# Design review: a nanobody against Predicted ORF

Target, Predicted ORF (possibly a single domain of it): MARYMREDLRNDLKGINEVAKERGKVTYLEAQGRNGYTGLDEYSSITNRCIRTIKCGTPKECLHAALEWAI

Starting nanobody, numbered sequentially along its chain: EVQLVESGGGVVQPGGSLRLSCAASGSPSSNALKAWYRQAPGKQRELVALIGFLPVTISADSVKGRFTISRVNAKDTVYLQMNSLRPEDTALYYCYMNVNHGDTFDVYWGQGTLVTVSS

Predicted structure:
């Protein structure tokens, strides 16, 4: 049973962000460490400033949220 | 170099089913994000379904419950099972893969397979 870690999420976000770009989004997601969990934050591709947090939770929960955000 | 080849498109009646296949040739093993897109005449290309790491899948709202993306272990093959087809699903369907090569990643598109749903 392989554990899904924040670094795995960061790698997956690279592909997810490319899909979002293909769909015309001008934002991207990054994963940030929190006290005991992961924050999934949305950034402007124009300013590179954080717009909002999409999800806080486990890396797997954040992956689900990222896929919902990209579709 | 990776090449993607779609197959399985065709003409089907409303309510029918089709299964699209996408085979990758020359592909190294990787944690690629894989997807199906479609483009109807005169419309923008739209994302239909995604499959990611730990094969988490998601389908667009317009096809949720009807279309399911999947893959076969040990192969770089992706499927789209299309059920309860409607005339508005008529489009050219493209396979997409995003392959990580370390510092960069490469995006690959197939040539498309035509699905026609005619009443």
């Amino acid at each position: 049973m392989a554990r899904y870690m924040r670094e795995d999420l960061r790698n997956d976000l690279k592909g997810i962000n490319e899909v979002a770009k293909e769909r015309g989004k001008v934002t991207y997601l990054e994963a940030q460490g929190r006290n005991g969990y992961t924050g999934l934050d949305e950034y402007s591709s124009i300013t590179n400033r954080c717009i909002r947090t999409i999800k806080c939770g486990t890396p797997k929960e954040c992956l689900h949220a990222a896929l919902e955000w990209a579709i | 170099e990776v090449q993607l080849v779609e197959s399985g498109g065709g003409v089907v009646q409303p309510g029918g089913s089709l299964r699209l296949s996408c085979a990758a040739s020359g592909s190294p093993s990787s944690n690629a994000l894989k997807a199906w897109y479609r483009q109807a005449p005169g419309k923008q290309r739209e994302l239909v379904a995604l499959i990611g790491f730990l094969p988490v899948t998601i389908s667009a709202d317009s096809v949720k419950g009807r279309f399911t993306i999947s893959r076969v272990n040990a192969k770089d093959t992706v499927y789209l099972q299309m059920n309860s087809l409607r005339p508005e699903d008529t489009a050219l369907y493209y396979c997409y893969m995003n392959v990580n090569h370390g510092d960069t990643f490469d995006v690959y598109w197939g040539q498309g397979t035509l699905v026609t749903v005619s009443s």

All structures and binding outcomes described here are computed predictions, and none comes from an experiment.

## Round 1: Thr57Ser

Thr57Ser, in the binder's CDR2, makes no appreciable difference to the calculation. The threonine has no stable contact with the target, and the serine only grazes target His64 and Leu67. The replacement keeps the hydroxyl and removes a methyl group that appears to contribute little. The starting design remains the reference, the best design so far and the basis for the next round.

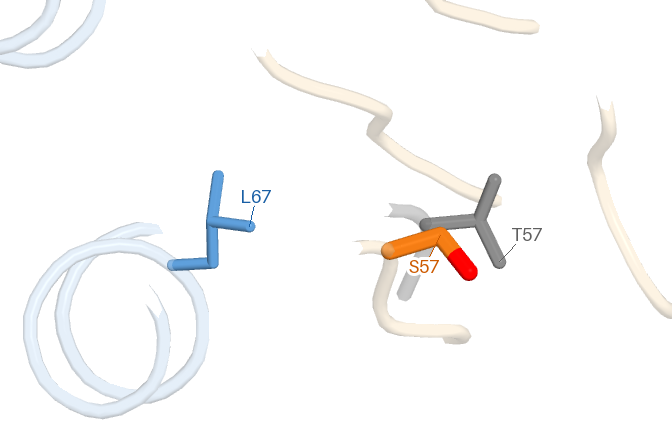
Thr57Ser near target Leu67, with the old side chain in gray, the new one in orange and the target in blue. Dashes in these pictures mark polar contacts in a single prediction; some don't hold up in repeat predictions, and the text doesn't count them.

## Round 2: Ile58Ala

The calculation favors Ile58Ala in CDR2, and this variant becomes the reference. Alanine meets the same target residues as isoleucine: Leu67, Glu68 and Ile71. Elsewhere, binder Leu50 reaches target Ala70, binder Val56 reaches target Lys60, and binder Lys64 forms a salt bridge with target Glu68. Binder Asn98 loses its hydrogen bond to the backbone of target Gly15. A smaller side chain may let CDR2 settle more comfortably against the target's C-terminal helix.

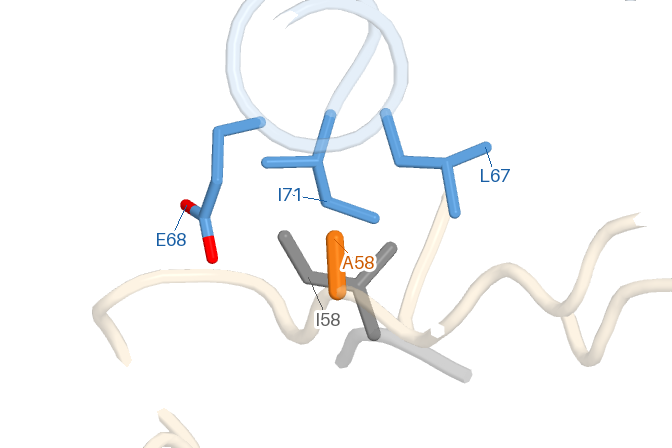
Ile58Ala beside target Leu67, Glu68 and Ile71.

## Round 3: Ala58Val

Ala58Val comes out about level with the reference, so alanine stays. Both side chains rest against target Leu67, Glu68 and Ile71. The site apparently has room for a small branched residue, but the added carbons bring no predicted benefit.

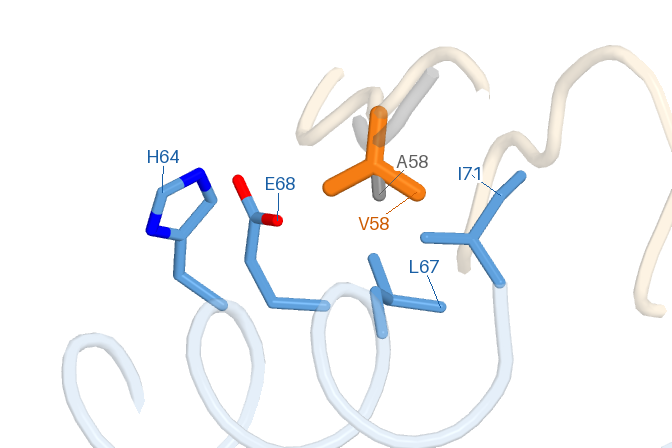
Ala58Val with target His64, Leu67, Glu68 and Ile71.

## Round 4: Phe105Tyr

Phe105Tyr, in CDR3, is neither favored nor disfavored and is not kept. Phenylalanine lies against target Lys14 and Gly15, whereas tyrosine lies against Lys14 and Glu18. Binder Asn98 also regains its hydrogen bond to target Gly15. These charged surroundings seem to accept a hydroxyl without rewarding it.

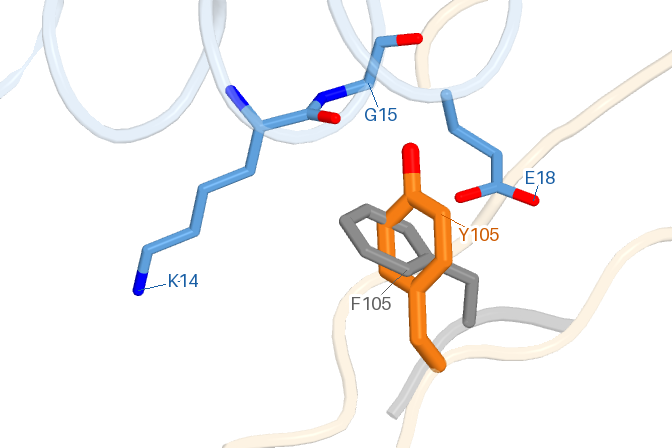
Phe105Tyr beside target Lys14, Gly15 and Glu18.

## Round 5: Ala58Phe

Ala58Phe is strongly disfavored, and the reference stands. Alanine fits against target Leu67, Glu68 and Ile71, but the variant cannot be placed reliably on the target, so its contacts are unknown. Since valine is tolerated and isoleucine does less well than alanine, the aromatic ring probably exceeds the available space.

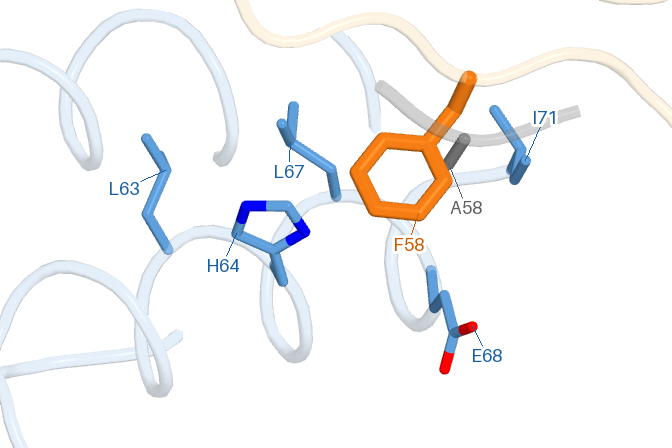
Ala58Phe with target Leu63, His64, Leu67, Glu68 and Ile71.

## Round 6: Leu50Trp/Val56Tyr/Gly102Lys

The calculation heavily disfavors Leu50Trp/Val56Tyr/Gly102Lys, and all three replacements are dropped. In the reference's CDR2, Leu50 contacts target Leu67, Ala70 and Ile71, while Val56 contacts target Lys60, Leu63, His64 and Leu67. In CDR3, Gly102 only brushes target Lys14. The variant has no dependable binding geometry. Two large rings may crowd the helix, and the new lysine may repel target Lys14, but these effects cannot be separated.

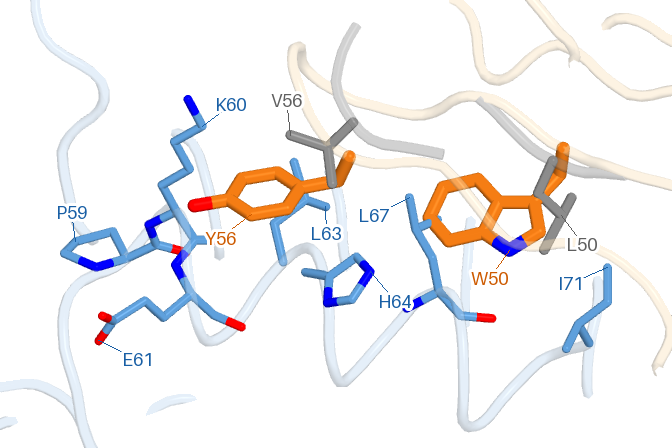
Leu50Trp/Val56Tyr, with the variant overlaid on the earlier design's pose, near target Lys60, Leu63, His64, Leu67 and Ile71.

## Round 7: Leu50Ser/Ser59Thr/Asn100Leu

Leu50Ser/Ser59Thr/Asn100Leu is disfavored by a wide margin, leaving the reference unchanged. Before the change, binder Leu50 covers the target's nonpolar Leu67, Ala70 and Ile71, and binder Ser59 lightly meets that same isoleucine. Asn100 in CDR3 hydrogen-bonds to target Asn11, including its backbone. The variant's placement is too uncertain to interpret. Serine offers less hydrophobic surface, and a leucine side chain cannot hydrogen-bond, so either could plausibly contribute.

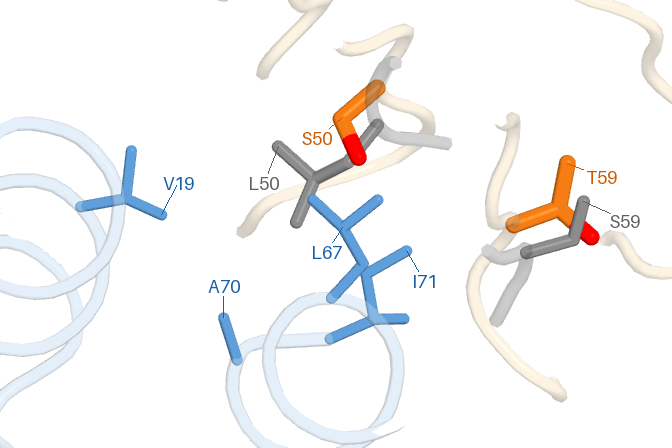
Leu50Ser/Ser59Thr with target Val19, Leu67, Ala70 and Ile71.

## Round 8: Leu54Asp

The calculation is indifferent to Leu54Asp in CDR2, so leucine is retained. Leucine contacts target Tyr4 and Lys60. Aspartate gives up the tyrosine but stays against the lysine and forms a salt bridge with it. The charge pair may simply offset the lost nonpolar contact and the cost of drawing a carboxylate away from water.

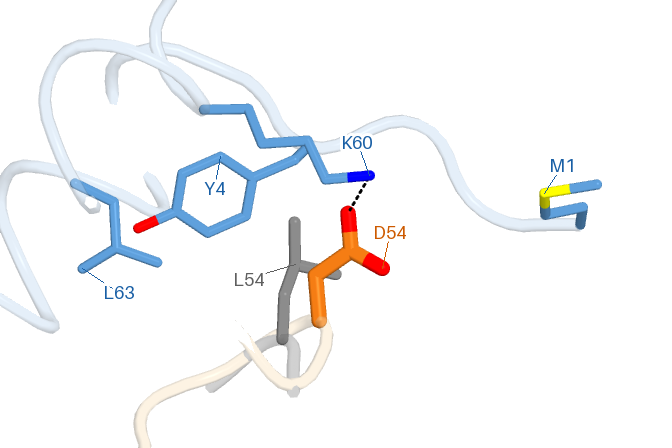
Leu54Asp near target Met1, Tyr4, Lys60 and Leu63.

## Round 9: Tyr96Leu

Tyr96Leu, in CDR3, is disfavored and set aside. Tyrosine rests on target Val19 and hydrogen-bonds to target Glu22, while leucine scarcely reaches the valine and cannot make that bond. Binder Leu50 picks up target Val19 and binder Asn98 regains its bond to target Gly15, without making up the difference. The position seems to benefit from tyrosine's reach, its hydroxyl, or both.

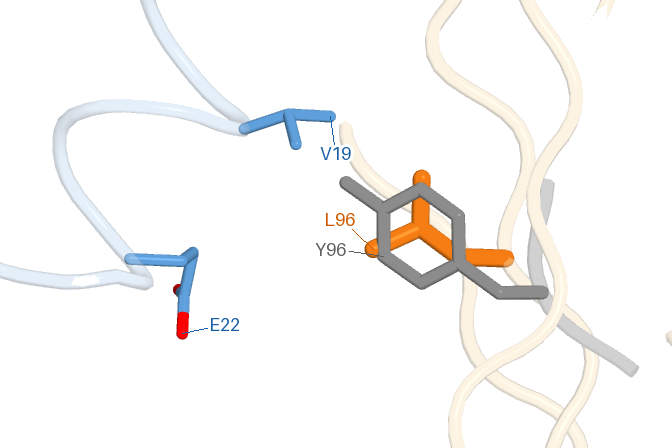
Tyr96Leu beside target Val19 and Glu22.

## Round 10: Leu33Gln

The calculation disfavors Leu33Gln in CDR1, and leucine stays. Leucine sits against target Ile16 and Val19, whereas glutamine shifts to Gly15 and Ile16. Binder Leu50 trades target Ala70 and Ile71 for Val19, and the bond from binder Asn98 to target Gly15 returns. A polar amide is probably a poor match for this hydrophobic patch. The Asn98 bond has now reappeared in both neutral and disfavored variants, so it is a weak guide to the outcome.

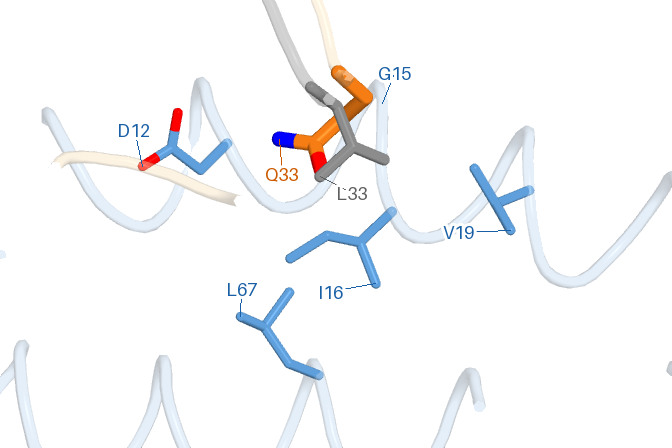
Leu33Gln with target Asp12, Gly15, Ile16, Val19 and Leu67.

## Round 11: Val56Leu

Val56Leu is favored and enters the reference. Leucine keeps valine's contacts with target Leu63, His64 and Leu67 but leaves Lys60. Binder Phe53 exchanges target Tyr4 for Ile16 and Leu63, and binder Leu50 exchanges target Leu67 for Val19. The longer aliphatic side chain adds no partner of its own, so the benefit may lie in a better fit on the helix and in the rearranged hydrophobic contacts of its CDR2 neighbors.

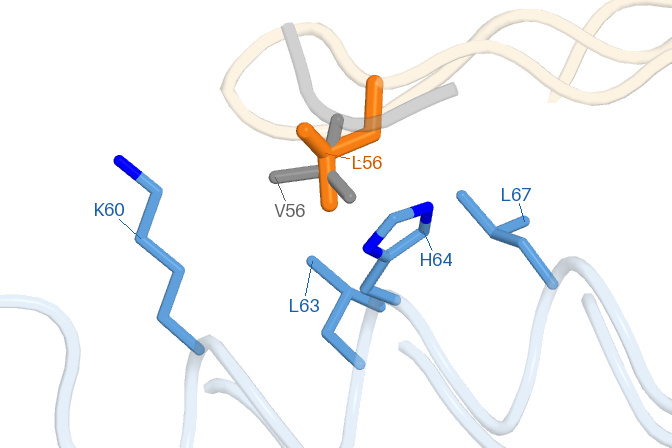
Val56Leu beside target Lys60, Leu63, His64 and Leu67.

## Round 12: Leu56Tyr/Tyr96Ile/Phe105Asn

Leu56Tyr/Tyr96Ile/Phe105Asn is strongly disfavored and is not carried forward. Binder Tyr56 keeps target Leu63 and His64 but meets Lys60 in place of Leu67. Binder Ile96 hardly reaches target Val19, and binder Asn105 only skims target Lys14, Gly15 and Glu18, which phenylalanine covers. Binder Phe53 also loses target Asp12 and Ile16.

New framework contacts, including a salt bridge from binder Arg45 to target Glu22, do not compensate. Looser packing at several sites is a likely explanation, though no single replacement can be blamed.

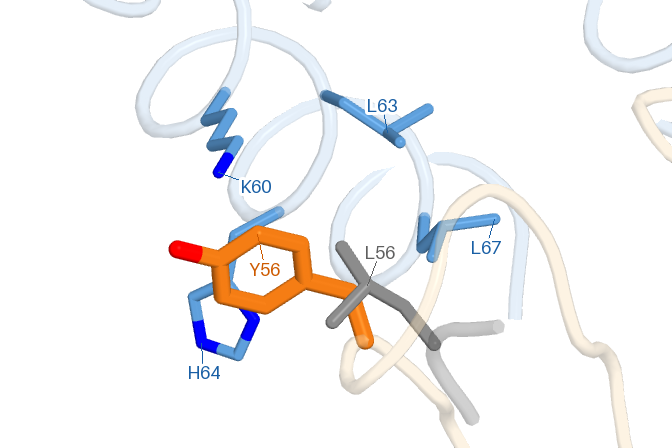
Leu56Tyr with target Lys60, Leu63, His64 and Leu67.

## Round 13: Leu56Gln

With Leu56Gln the design is disfavored, so the reference keeps leucine. Glutamine holds on to target Leu63 and His64 but loses Leu67. Binder Phe53 returns to target Tyr4, giving up Asp12, Ile16 and Leu63. Because glutamine and leucine are similar in size, the result suggests that nonpolar character matters here.

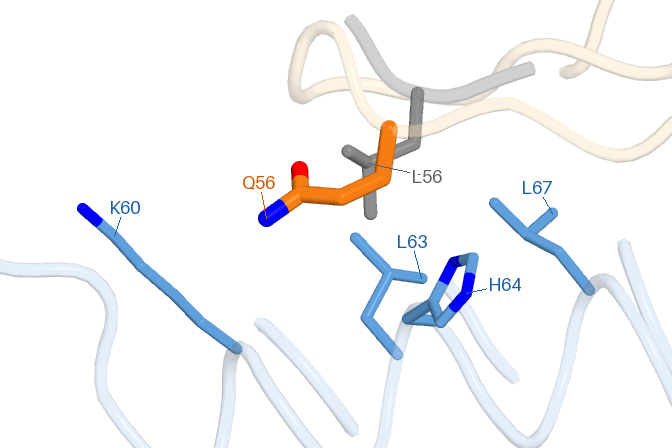
Leu56Gln near target Lys60, Leu63, His64 and Leu67.

## Round 14: Leu33Val/Leu50Asn/Leu56Phe

The calculation sharply disfavors Leu33Val/Leu50Asn/Leu56Phe, and the three leucines remain. In the reference they span both target helices: binder Leu33 meets target Gly15, Ile16 and Val19, binder Leu50 meets target Val19 and Ile71, and binder Leu56 meets target Leu63, His64 and Leu67. No trustworthy complex emerges for the variant. Shortening one leucine, making another polar and enlarging the third may together disrupt this hydrophobic surface.

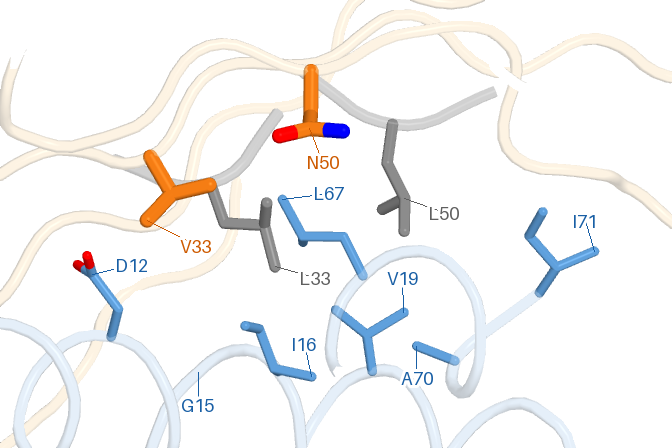
Leu33Val/Leu50Asn with target residues including Gly15, Ile16, Val19, Leu67 and Ile71.

## Round 15: Gly52Leu/Leu54Asn/Thr57Ser

Gly52Leu/Leu54Asn/Thr57Ser is favored, and all three CDR2 replacements join the reference. Where glycine has no lasting contact, binder Leu52 reaches target Asp12, Leu63 and Leu67. Binder Asn54 gives up leucine's contacts with target Tyr4, Lys60 and Leu63 for a hydrogen bond to Asp12. Position 57 remains peripheral.

Binder Arg45 gains a salt bridge to target Glu22, binder Asn98 meets target Glu18, and binder Leu50 shifts from target Val19 to Leu67. Binder Phe53 loses target Asp12 and Ile16. Filling space between the helices and adding a polar partner beside it could both help. Thr57Ser alone is neutral in round 1, but the share of each replacement here is unresolved.

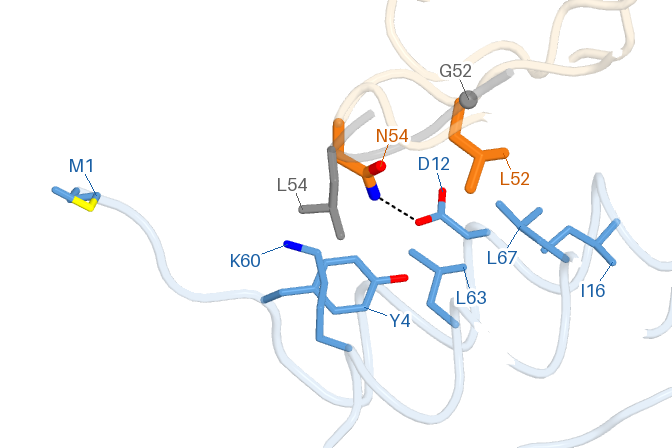
Gly52Leu/Leu54Asn with target residues including Tyr4, Asp12, Lys60, Leu63 and Leu67.

## Round 16: Leu33Val/Leu50Phe/Leu52Tyr

Leu33Val/Leu50Phe/Leu52Tyr is heavily disfavored, and the reference holds. There, binder Leu33 covers target Gly15, Ile16 and Val19, while binder Leu50 and Leu52 converge on target Leu67. The variant's position on the target is unresolved. Two aromatic rings may be too much for that shared space, although the shorter residue at 33 could also contribute.

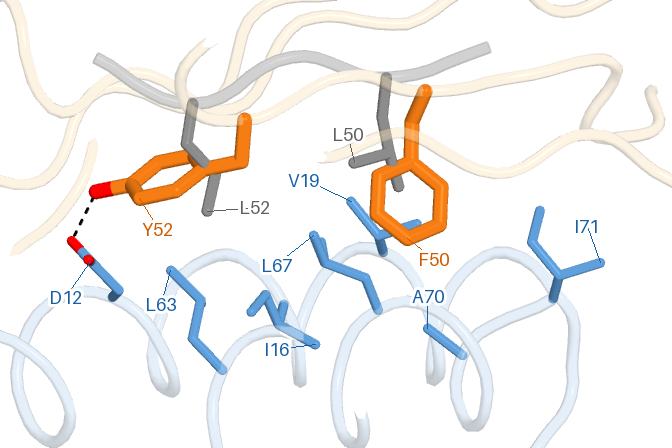
Leu50Phe/Leu52Tyr among target residues including Asp12, Ile16, Leu63, Leu67 and Ile71.

## Round 17: Leu52Val

Leu52Val leaves the prediction essentially unchanged, and leucine is kept. Valine still meets target Asp12 and Leu63, with Ile16 replacing Leu67. Polar contacts reshuffle: binder Arg45 and Asn54 lose their links to target Glu22 and Asp12, respectively, while binder Lys64 and Tyr96 gain links to target Glu68 and Glu22. These exchanges may roughly cancel, and either aliphatic residue seems to suit the site.

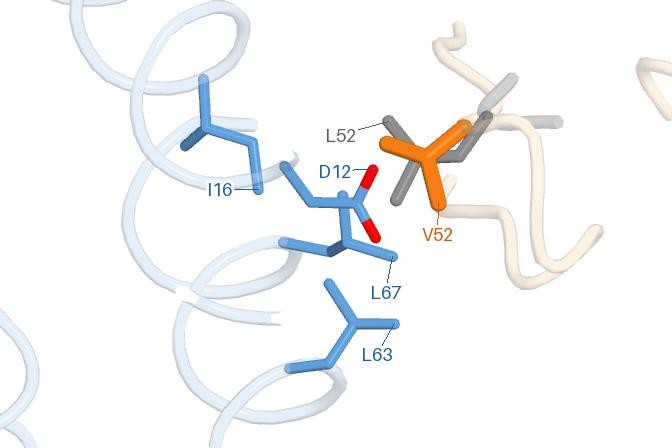
Leu52Val beside target Asp12, Ile16, Leu63 and Leu67.

## Round 18: Leu52Gln/Ala58Tyr/Tyr96Lys

The calculation strongly disfavors Leu52Gln/Ala58Tyr/Tyr96Lys, which is discarded. In the reference, binder Leu52 contacts target Asp12, Leu63 and Leu67, binder Ala58 contacts target Leu67 and Ile71, and binder Tyr96 contacts target Val19. The variant yields no reliable model of the complex. Tyrosine at 58 is suspect because phenylalanine alone fares so poorly there, but placing an amide and a charge against nonpolar residues may add to the cost.

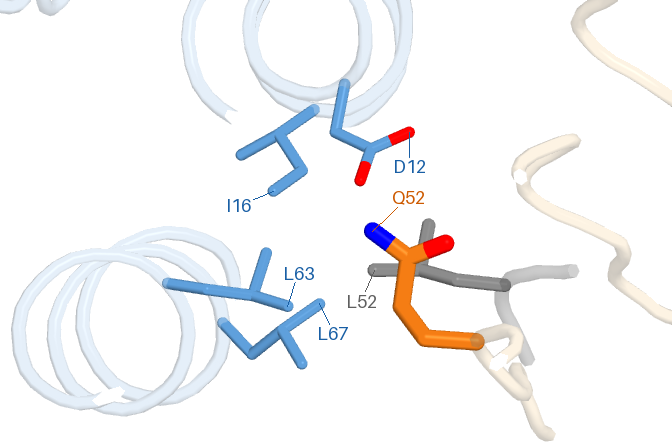
Leu52Gln with target Asp12, Ile16, Leu63 and Leu67.

## Round 19: Phe105Ile

Phe105Ile is favored by the calculation and is adopted. Isoleucine keeps phenylalanine's contacts with target Lys14 and Glu18 but leaves Gly15, and binder Asn100 gains a contact with target Lys14. A compact aliphatic group may fit the hydrocarbon stems of these charged residues better than either aromatic ring, although the contacts alone do not establish why.

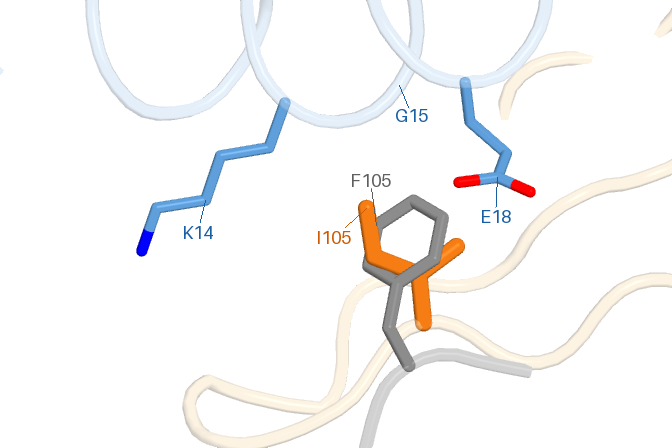
Phe105Ile beside target Lys14, Gly15 and Glu18.

## The resulting design

The best design overall carries Gly52Leu/Leu54Asn/Val56Leu/Thr57Ser/Ile58Ala/Phe105Ile. The calculation strongly favors it over the starting nanobody and predicts its interface with confidence.

Final sequence: EVQLVESGGGVVQPGGSLRLSCAASGSPSSNALKAWYRQAPGKQRELVALILFNPLSASADSVKGRFTISRVNAKDTVYLQMNSLRPEDTALYYCYMNVNHGDTIDVYWGQGTLVTVSS

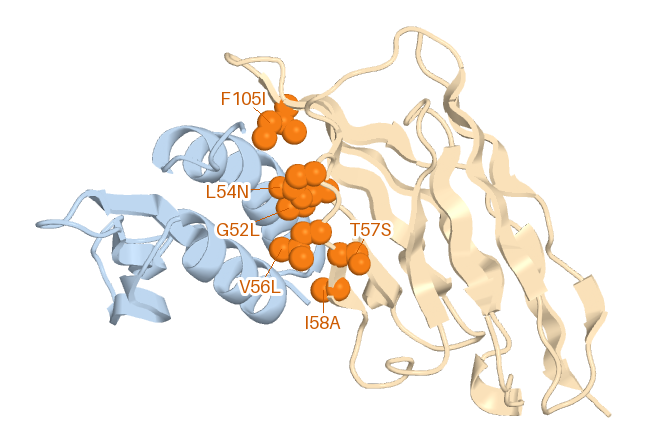
The whole final complex, with the target in pale blue, the binder in pale orange and the side chains that differ from the start as orange spheres.

## What this target wants from a binder

The predictions favor a medium-sized aliphatic surface over target Ile16, Val19, Leu63, Leu67 and Ile71, supplied mainly by binder leucines 33, 50, 52 and 56. Leucine is preferred to glutamine at 33 and to both valine and glutamine at 56, while valine serves about equally at 52. Every replacement of binder Leu50 occurs in a strongly disfavored combination, so keeping it is prudent, though its role is never isolated. Binder position 58 should stay small, as alanine or valine.

Along the target helix running from Asn11 to Arg23, the calculation prefers tyrosine to leucine at binder position 96 and isoleucine to phenylalanine at 105. Polar contacts border the modelled core: binder Asn54 with target Asp12, binder Asn98 with the backbone of target Gly15, and binder Arg45 with target Glu22. None is shown to improve predicted binding by itself.

The predictions argue against an aromatic ring at binder position 58, polar residues in the hydrophobic center, and shortening binder Tyr96. Aromatic residues at 50, 52 and 56 also look risky, although that evidence comes only from combined replacements.